Q: What surface does the binder cover on this target, a nitroreductase domain-containing protein from Bacillales?

The target sequence is: MELSDLQGGIHSPKDFLDRPVSQELILELLNHAVWAPNDGLREPWRFIFADNRNGKLMQGLQEHAPAYLLVLVKEEADHHKREEDFAAVCCLIQNFRLLAHEQGLGVRSTLHDWMYDRSRAETFGVLGNERIAAVLDLGYGAEQPEGKAEMAEPQLQFELL

The starting 63-residue minibinder is: MTEQEKILALMARSVKDYTLQELGEIFLTVFVHADNNIDDPYVDKFEKYLLELTAEIQRKLAQ

Predicted complex (target, then binder):
Amino acid sequence: MELSDLQGGIHSPKDFLDRPVSQELILELLNHAVWAPNDGLREPWRFIFADNRNGKLMQGLQEHAPAYLLVLVKEEADHHKREEDFAAVCCLIQNFRLLAHEQGLGVRSTLHDWMYDRSRAETFGVLGNERIAAVLDLGYGAEQPEGKAEMAEPQLQFELL
Amino acid sequence: MTEQEKILALMARSVKDYTLQELGEIFLTVFVHADNNIDDPYVDKFEKYLLELTAEIQRKLAQ
Repeated sequence: MELSDLQGGIHSPKDFLDRPVSQELILELLNHAVWAPNDGLREPWRFIFADNRNGKLMQGLQEHAPAYLLVLVKEEADHHKREEDFAAVCCLIQNFRLLAHEQGLGVRSTLHDWMYDRSRAETFGVLGNERIAAVLDLGYGAEQPEGKAEMAEPQLQFELL
Repeated sequence: MTEQEKILALMARSVKDYTLQELGEIFLTVFVHADNNIDDPYVDKFEKYLLELTAEIQRKLAQ
């Protein structure tokens, strides 16, 4: 039995292809994902995209992924606003993962102790008035190298006359 | 209690009975579990539940 046969409930970062993740695609998905309903006066989030194909940019992550999206939220002193901001970020993450899935892009949430280490977070570009709400591992799955064609394979019912 | 069984127990209550803080925490718990256990026989149910959680969050935020 090979270790890859233990994939059963787990898609580790090693299941991601060494395939680039387009920054432009991520920006497009985020533009759609941020339409969480609030009054539009507060945008308490910021994003950092990190291409990690060739290095250990995010050393300390348990698994290797070709790219990461850091989802940041501004610190808020009011407990009620902080809870609202966190909940709104959860809606954003759900929208993003659903949109990414439609494009064949894999998204995996990673929870690591370093996410709460202020010194380490500043190394990644996190500002002093922000915290990491989530780190999303981004990549394309090995089991569907042509998954875009299969996922977008409607029955084509037209002919050129 | 396995993580799967814990999540199923959380799902037994109406999402309306949770606070915003609880809804966000449950969302991340279920999201992380579903993403790391794609062959879990309940994964489709968990994905549907994530939609219910975020719908309730949006409802509470609009109040």

A: Its second and third helices cover a target helix, a neighbouring strand and nearby loops, a surface mixing nonpolar and charged side chains. All structures and binding outcomes here are computed, and none comes from an experiment.

Q: What happens when the first round changes the binder's Gly24 to Trp?

A: Gly24, in the second helix, only grazes the target's Phe86 and Cys90. The modelled interface deteriorates. Trp hydrogen-bonds to target Glu83 and lies against Phe86 and Ala87, but binder Leu28 trades target Phe86 for Cys90. The large ring may disturb its neighbour's fit, and the start remains the working design.

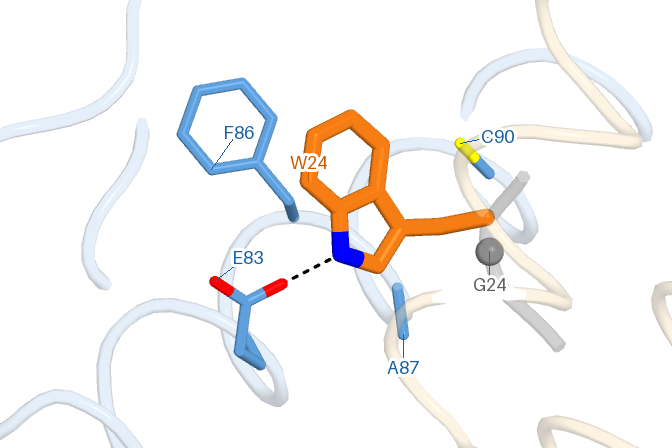
Binder Gly24 to Trp is shown near target Glu83, Phe86, Ala87 and Cys90, with the old residue gray, the new orange and the target's residues blue. Dashes in these pictures mark polar contacts in a single prediction; the text follows the consensus of the predictions, so the two can differ.

Q: What about Ile38 to Pro in the binder?

A: This loop residue has no lasting contact with the target. Predicted binding is essentially unchanged. Proline makes no steady contact either, and the loop seems to tolerate its rigidity. The substitution is not kept.

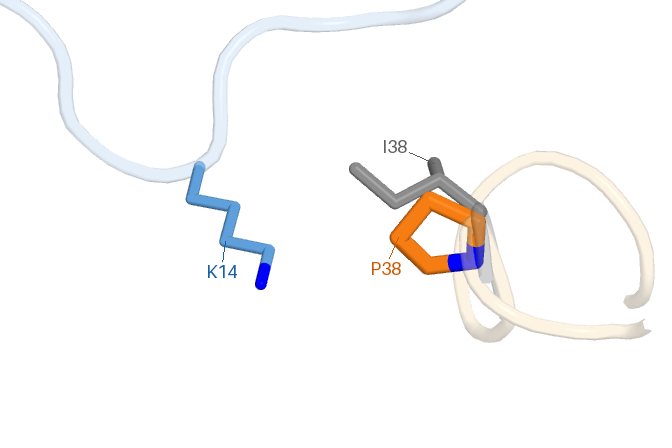
Binder Ile38 to Pro appears near target Lys14, with the old binder overlaid on the new pose.

Q: And changing its neighbour, Asp39, to Asn?

A: Asp39 also lacks a steady partner, and the variant performs about the same in silico. Asn gains no contact, while binder Gln58 leaves target Cys91. The charge here seems to matter little, and the working design stands.

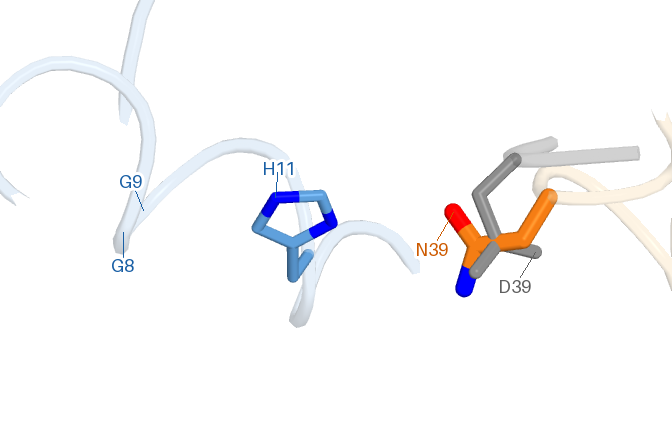
Binder Asp39 to Asn is drawn with target Gly8, Gly9 and His11.

Q: Suppose the binder takes Gly24 to Trp together with Phe31 to Tyr?

A: Gly24 brushes target Phe86 and Cys90, while Phe31, on the same helix, rests against target Ile93, Arg97, Ser109 and Leu136. This is a far poorer predicted binder, with no reliable placement on the target. Trp24 is already unfavorable alone, and burying a hydroxyl could add a penalty, but there are no contacts to confirm that.

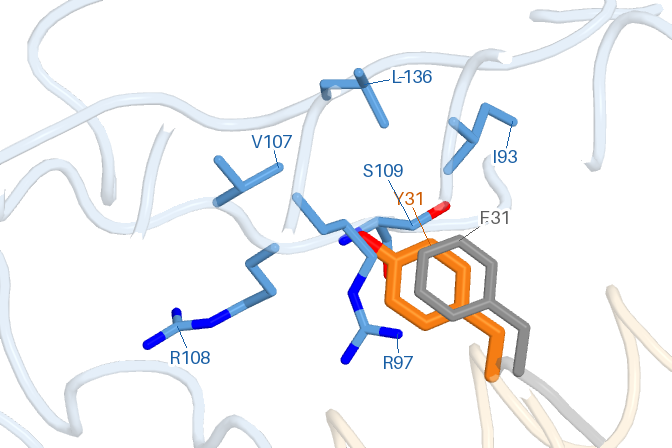
Binder Phe31 to Tyr is shown among target Ile93, Arg97, Ser109 and Leu136.

Q: How does the binder fare with Asp35 to Asn and Leu61 to Ala?

A: Asp35, in the second helix, forms a salt bridge with target Arg97 and touches Arg108. Leu61, in the third, meets target Glu84 and Ala88. The modelled interface deteriorates sharply. The binder shifts, Asn35 hydrogen-bonds to target Ser12, Ala61 holds no steady contact, and binder Val32 leaves target Leu111. Lost charge, lost bulk or both could be responsible.

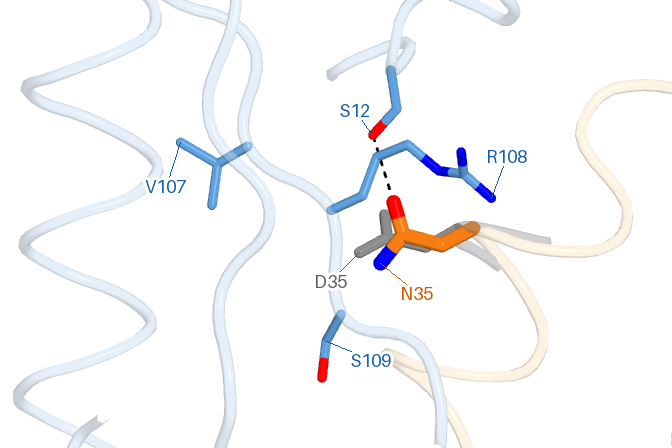
Binder Asp35 to Asn appears near target Ser12, Arg108 and Ser109, with the old binder overlaid on the new pose.

Q: What comes of Gln21 to Lys with Asp39 to Ala?

A: Binder Gln21, in the second helix, lies against target Glu83, and the loop's Asp39 has no steady partner. The pair gives a better predicted binder and becomes the working design. Lys21 still meets Glu83, Ala39 stays free, and binder Asn36 gains a hydrogen bond to target Arg108. A positive charge beside glutamate plausibly helps, though neither substitution is tested alone.

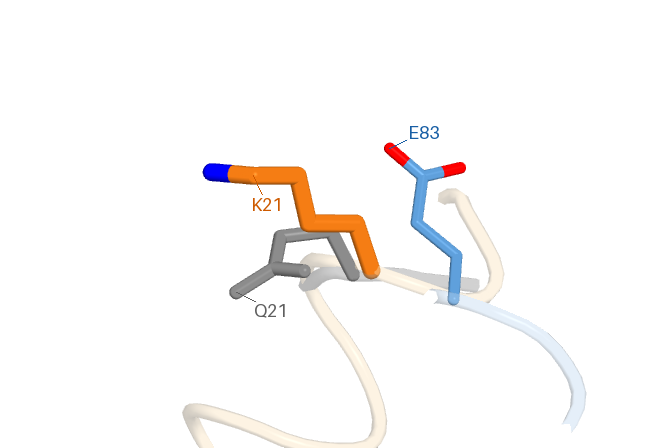
Binder Gln21 to Lys is shown beside target Glu83.

Q: What does Ile57 to Leu do?

A: Ile57, in the binder's third helix, sits against target Ala87 and Cys91. The variant greatly underperforms the working design in silico, and no dependable pose emerges. The two side chains are the same size but branch differently, which suggests that shape matters here.

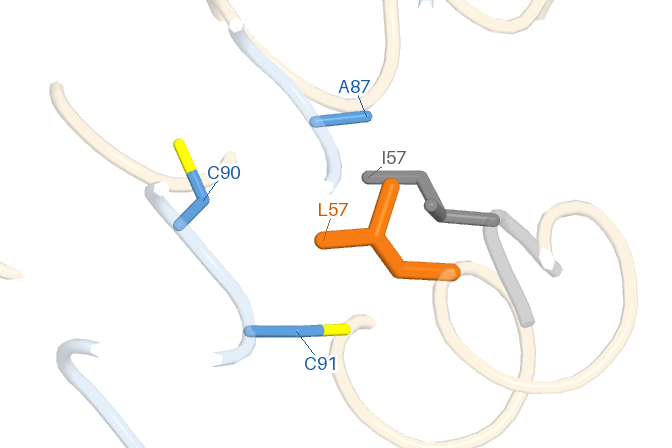
Binder Ile57 to Leu is drawn with target Ala87, Cys90 and Cys91.

Q: And Glu47 to Met, on the same binder helix?

A: Glu47 makes a salt bridge with target Arg97. The result is a much poorer predicted binder. Met only skims target Gly8, Ile10, Gln94 and Arg97. Binder Phe31 also loses target Leu136, and binder Asn36 its bond to Arg108. The likely cause is that a neutral chain cannot replace the charge pairing.

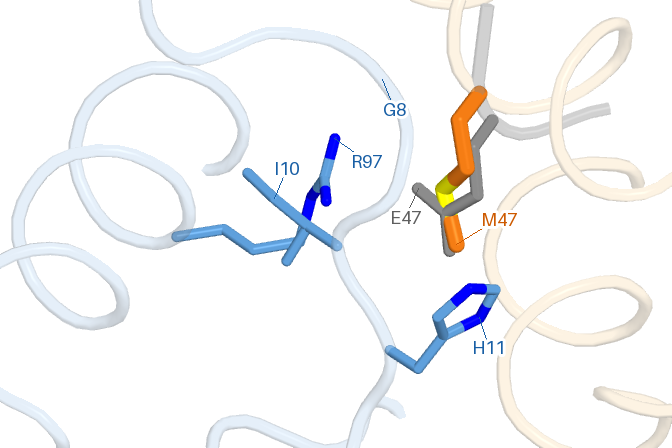
Binder Glu47 to Met appears with target Gly8, Ile10, His11 and Arg97.

Q: How about the round pairing Asp44 to Phe with Leu51 to Phe?

A: Both sit in the binder's third helix, where Asp44 hydrogen-bonds to target His11 and Leu51 touches target Gln94. The modelled interface holds about level. Phe44 contacts target Gln7, Gly8 and Gly9, and Phe51 reaches target Leu6, Gln94 and Leu98. The added packing may just offset the hydrogen bonds lost from binder Asp44 and Asn36. Neither ring is carried forward.

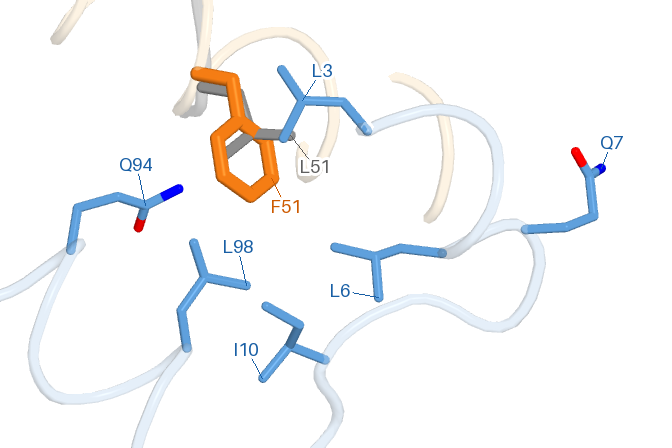
Binder Leu51 to Phe is shown near target Leu6, Gln94 and Leu98.

Q: What follows from Leu50 to Lys?

A: Leu50, also in the binder's third helix, lightly touches target Gln94 and Arg97. This variant underperforms in silico. Lys puts a positive charge close to Arg97, so repulsion is a likely reason, and binder Asn36 again loses its bond to target Arg108.

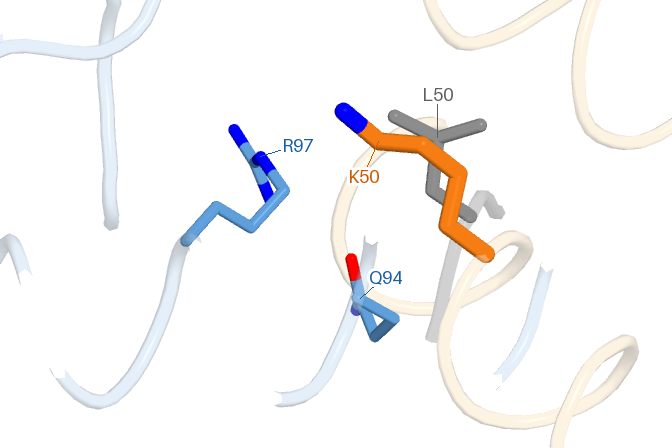
Binder Leu50 to Lys is drawn beside target Gln94 and Arg97.

Q: What if the binder has Asp44 to His and Leu61 to His?

A: Asp44 bonds to target His11, and Leu61 covers target Glu84 and Ala88. The predicted binder is far poorer and cannot be placed with confidence. As before, a round that replaces Leu61 goes badly, hinting that its nonpolar bulk matters, but each includes a second substitution.

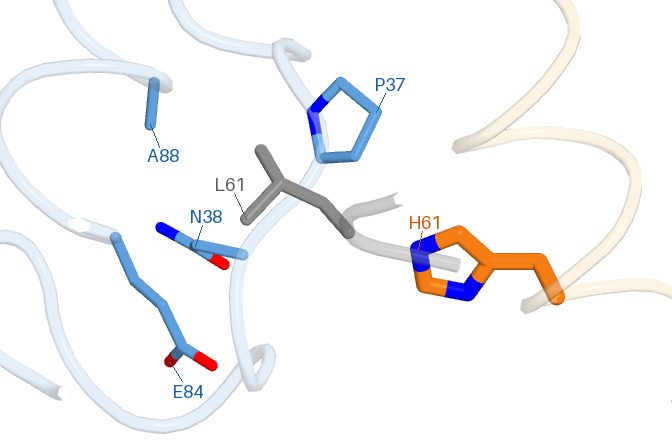
Binder Leu61 to His appears near target Pro37, Glu84 and Ala88, with the variant overlaid on the earlier pose.

Q: And Lys21 to Ser with Glu47 to Trp?

A: Binder Lys21 meets target Glu83, while binder Glu47 pairs with target Arg97. The modelled interface deteriorates severely. Ser21 still touches Glu83, and Trp47 hydrogen-bonds to target His11 and the Ile10 backbone while leaning on Arg97. However, the salt bridge is gone, as is binder Asn36's bond to Arg108. As with Met47, the missing acid is a likely cause, though Ser21 may contribute.

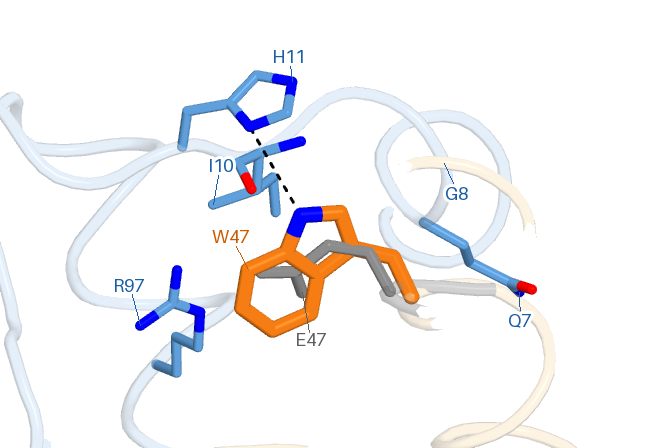
Binder Glu47 to Trp is shown with target Ile10, His11 and Arg97.

Q: Where do Leu20 to Ile and Leu28 to Ile lead?

A: In the working design's second helix, Leu20 touches target Glu84 and Leu28 touches target Phe86. The modelled interface improves, and both substitutions are kept. Those contacts persist, while Ile20 adds target Ala87 and Ile28 adds target Cys90, although binder Gln58 leaves Cys91. Branching nearer the backbone may suit this target helix, but the credit cannot be divided.

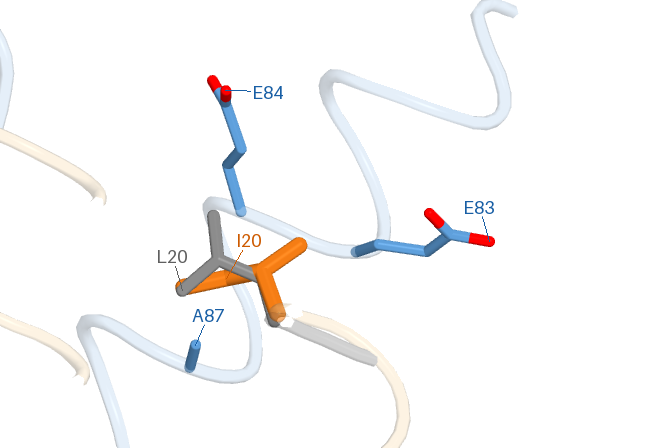
Binder Leu20 to Ile is drawn with target Glu83, Glu84 and Ala87.

Q: What is the effect of Ile20 to Asn with Leu51 to Gln?

A: Binder Ile20 rests on target Glu84 and Ala87, and binder Leu51 on target Gln94. The variant underperforms by a wide margin in silico, and its position on the target is uncertain. Both substitutions put polar amides where nonpolar chains sit, which probably weakens packing, though either could dominate.

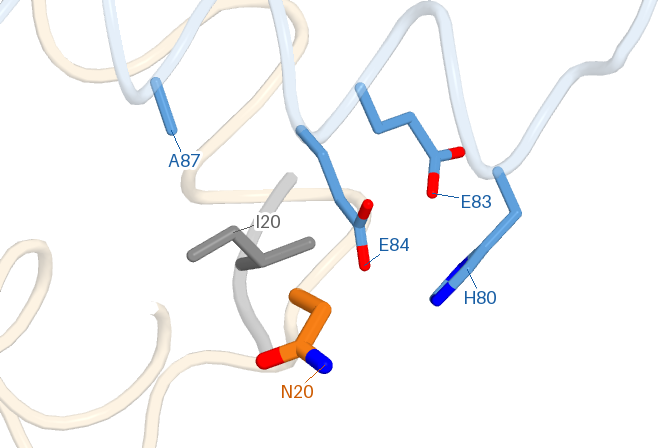
Binder Ile20 to Asn appears near target Glu84 and Ala87, with the variant overlaid on the earlier pose.

Q: What about returning Ile28 to Leu while changing Leu50 to Tyr?

A: Binder Ile28 contacts target Phe86 and Cys90, and binder Leu50 grazes Gln94 and Arg97. The combination is a poorer predicted binder. Leu28 keeps only Phe86, and Tyr50 presses on Arg97. Binder Val32 gains target Ser109, but the binder loses Asp35's salt bridge to Arg97, Asn36's bond to the Ser109 backbone and Phe31's contact with Leu136. Tyrosine may crowd the arginine, though the reversal could also cost something.

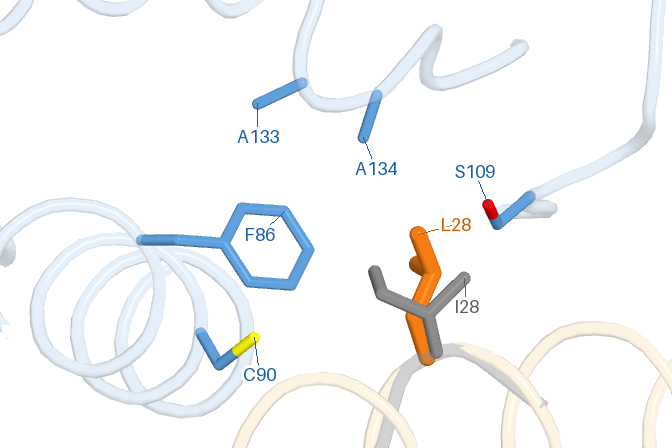
Binder Ile28 to Leu is shown near target Phe86, Cys90 and Ser109.

Q: How does Phe31 to Val turn out?

A: Binder Phe31 lies against target Ile93, Arg97, Ser109 and Leu136. The variant outperforms the working design in silico and replaces it. Val31 keeps only Arg97 and Ser109, but binder Ile28 gains target Leu111, and binder Val32 gains target Ser109 and Thr110. The smaller side chain may let the second helix settle closer to the target's strand.

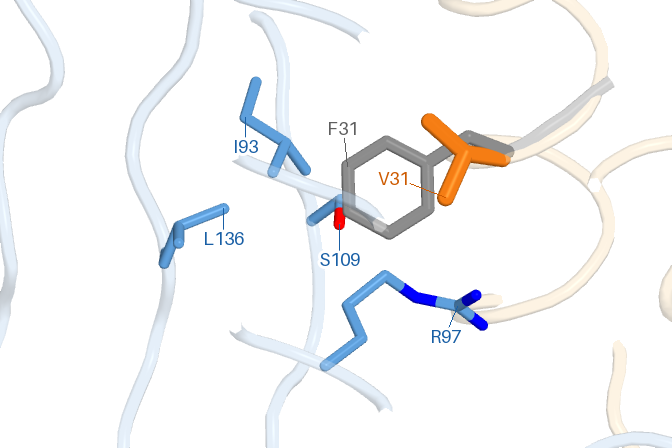
Binder Phe31 to Val is drawn with target Ile93, Arg97, Ser109 and Leu136.

Q: Which design comes out best overall?

A: The one carrying Leu20 to Ile, Gln21 to Lys, Leu28 to Ile, Phe31 to Val and Asp39 to Ala. It is a far better predicted binder than the start, and its interface is modelled with confidence.

Its sequence is: MTEQEKILALMARSVKDYTIKELGEIFITVVVHADNNIADPYVDKFEKYLLELTAEIQRKLAQ

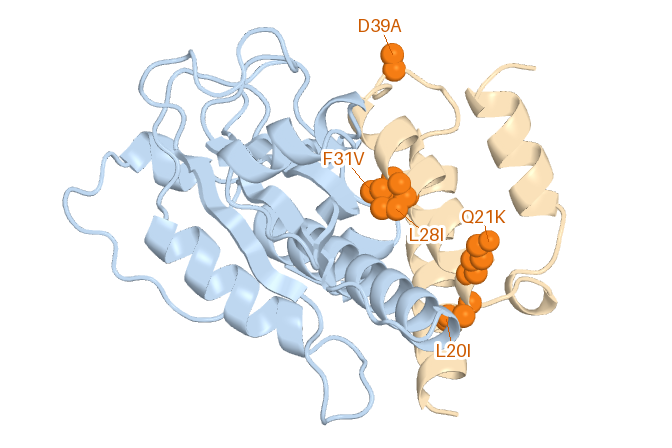
The whole final complex shows the target in pale blue and the binder in pale orange, with side chains that differ from the start as orange spheres.

Q: What does this target want from a binder?

A: The predictions favor acids at binder positions 35 and 47, both paired with target Arg97, with the clearest evidence for Glu47. Along the target helix, they favor nonpolar binder side chains: Ile at 20, 28 and 57, and Leu at 61, alongside the unvaried Phe27. Val is preferred to Phe at 31, beside the target's strand, and Lys21 plausibly suits target Glu83. Binder loop positions 38 and 39 appear tolerant.

The substitutions to avoid are Trp at 24, Met at 47, Lys at 50 and Leu at 57. Polar replacements at 20, 51 and 61, Asn at 35, Ala at 61, Trp at 47 and Tyr at 31 or 50 also look unfavorable, though each appears only with a second substitution.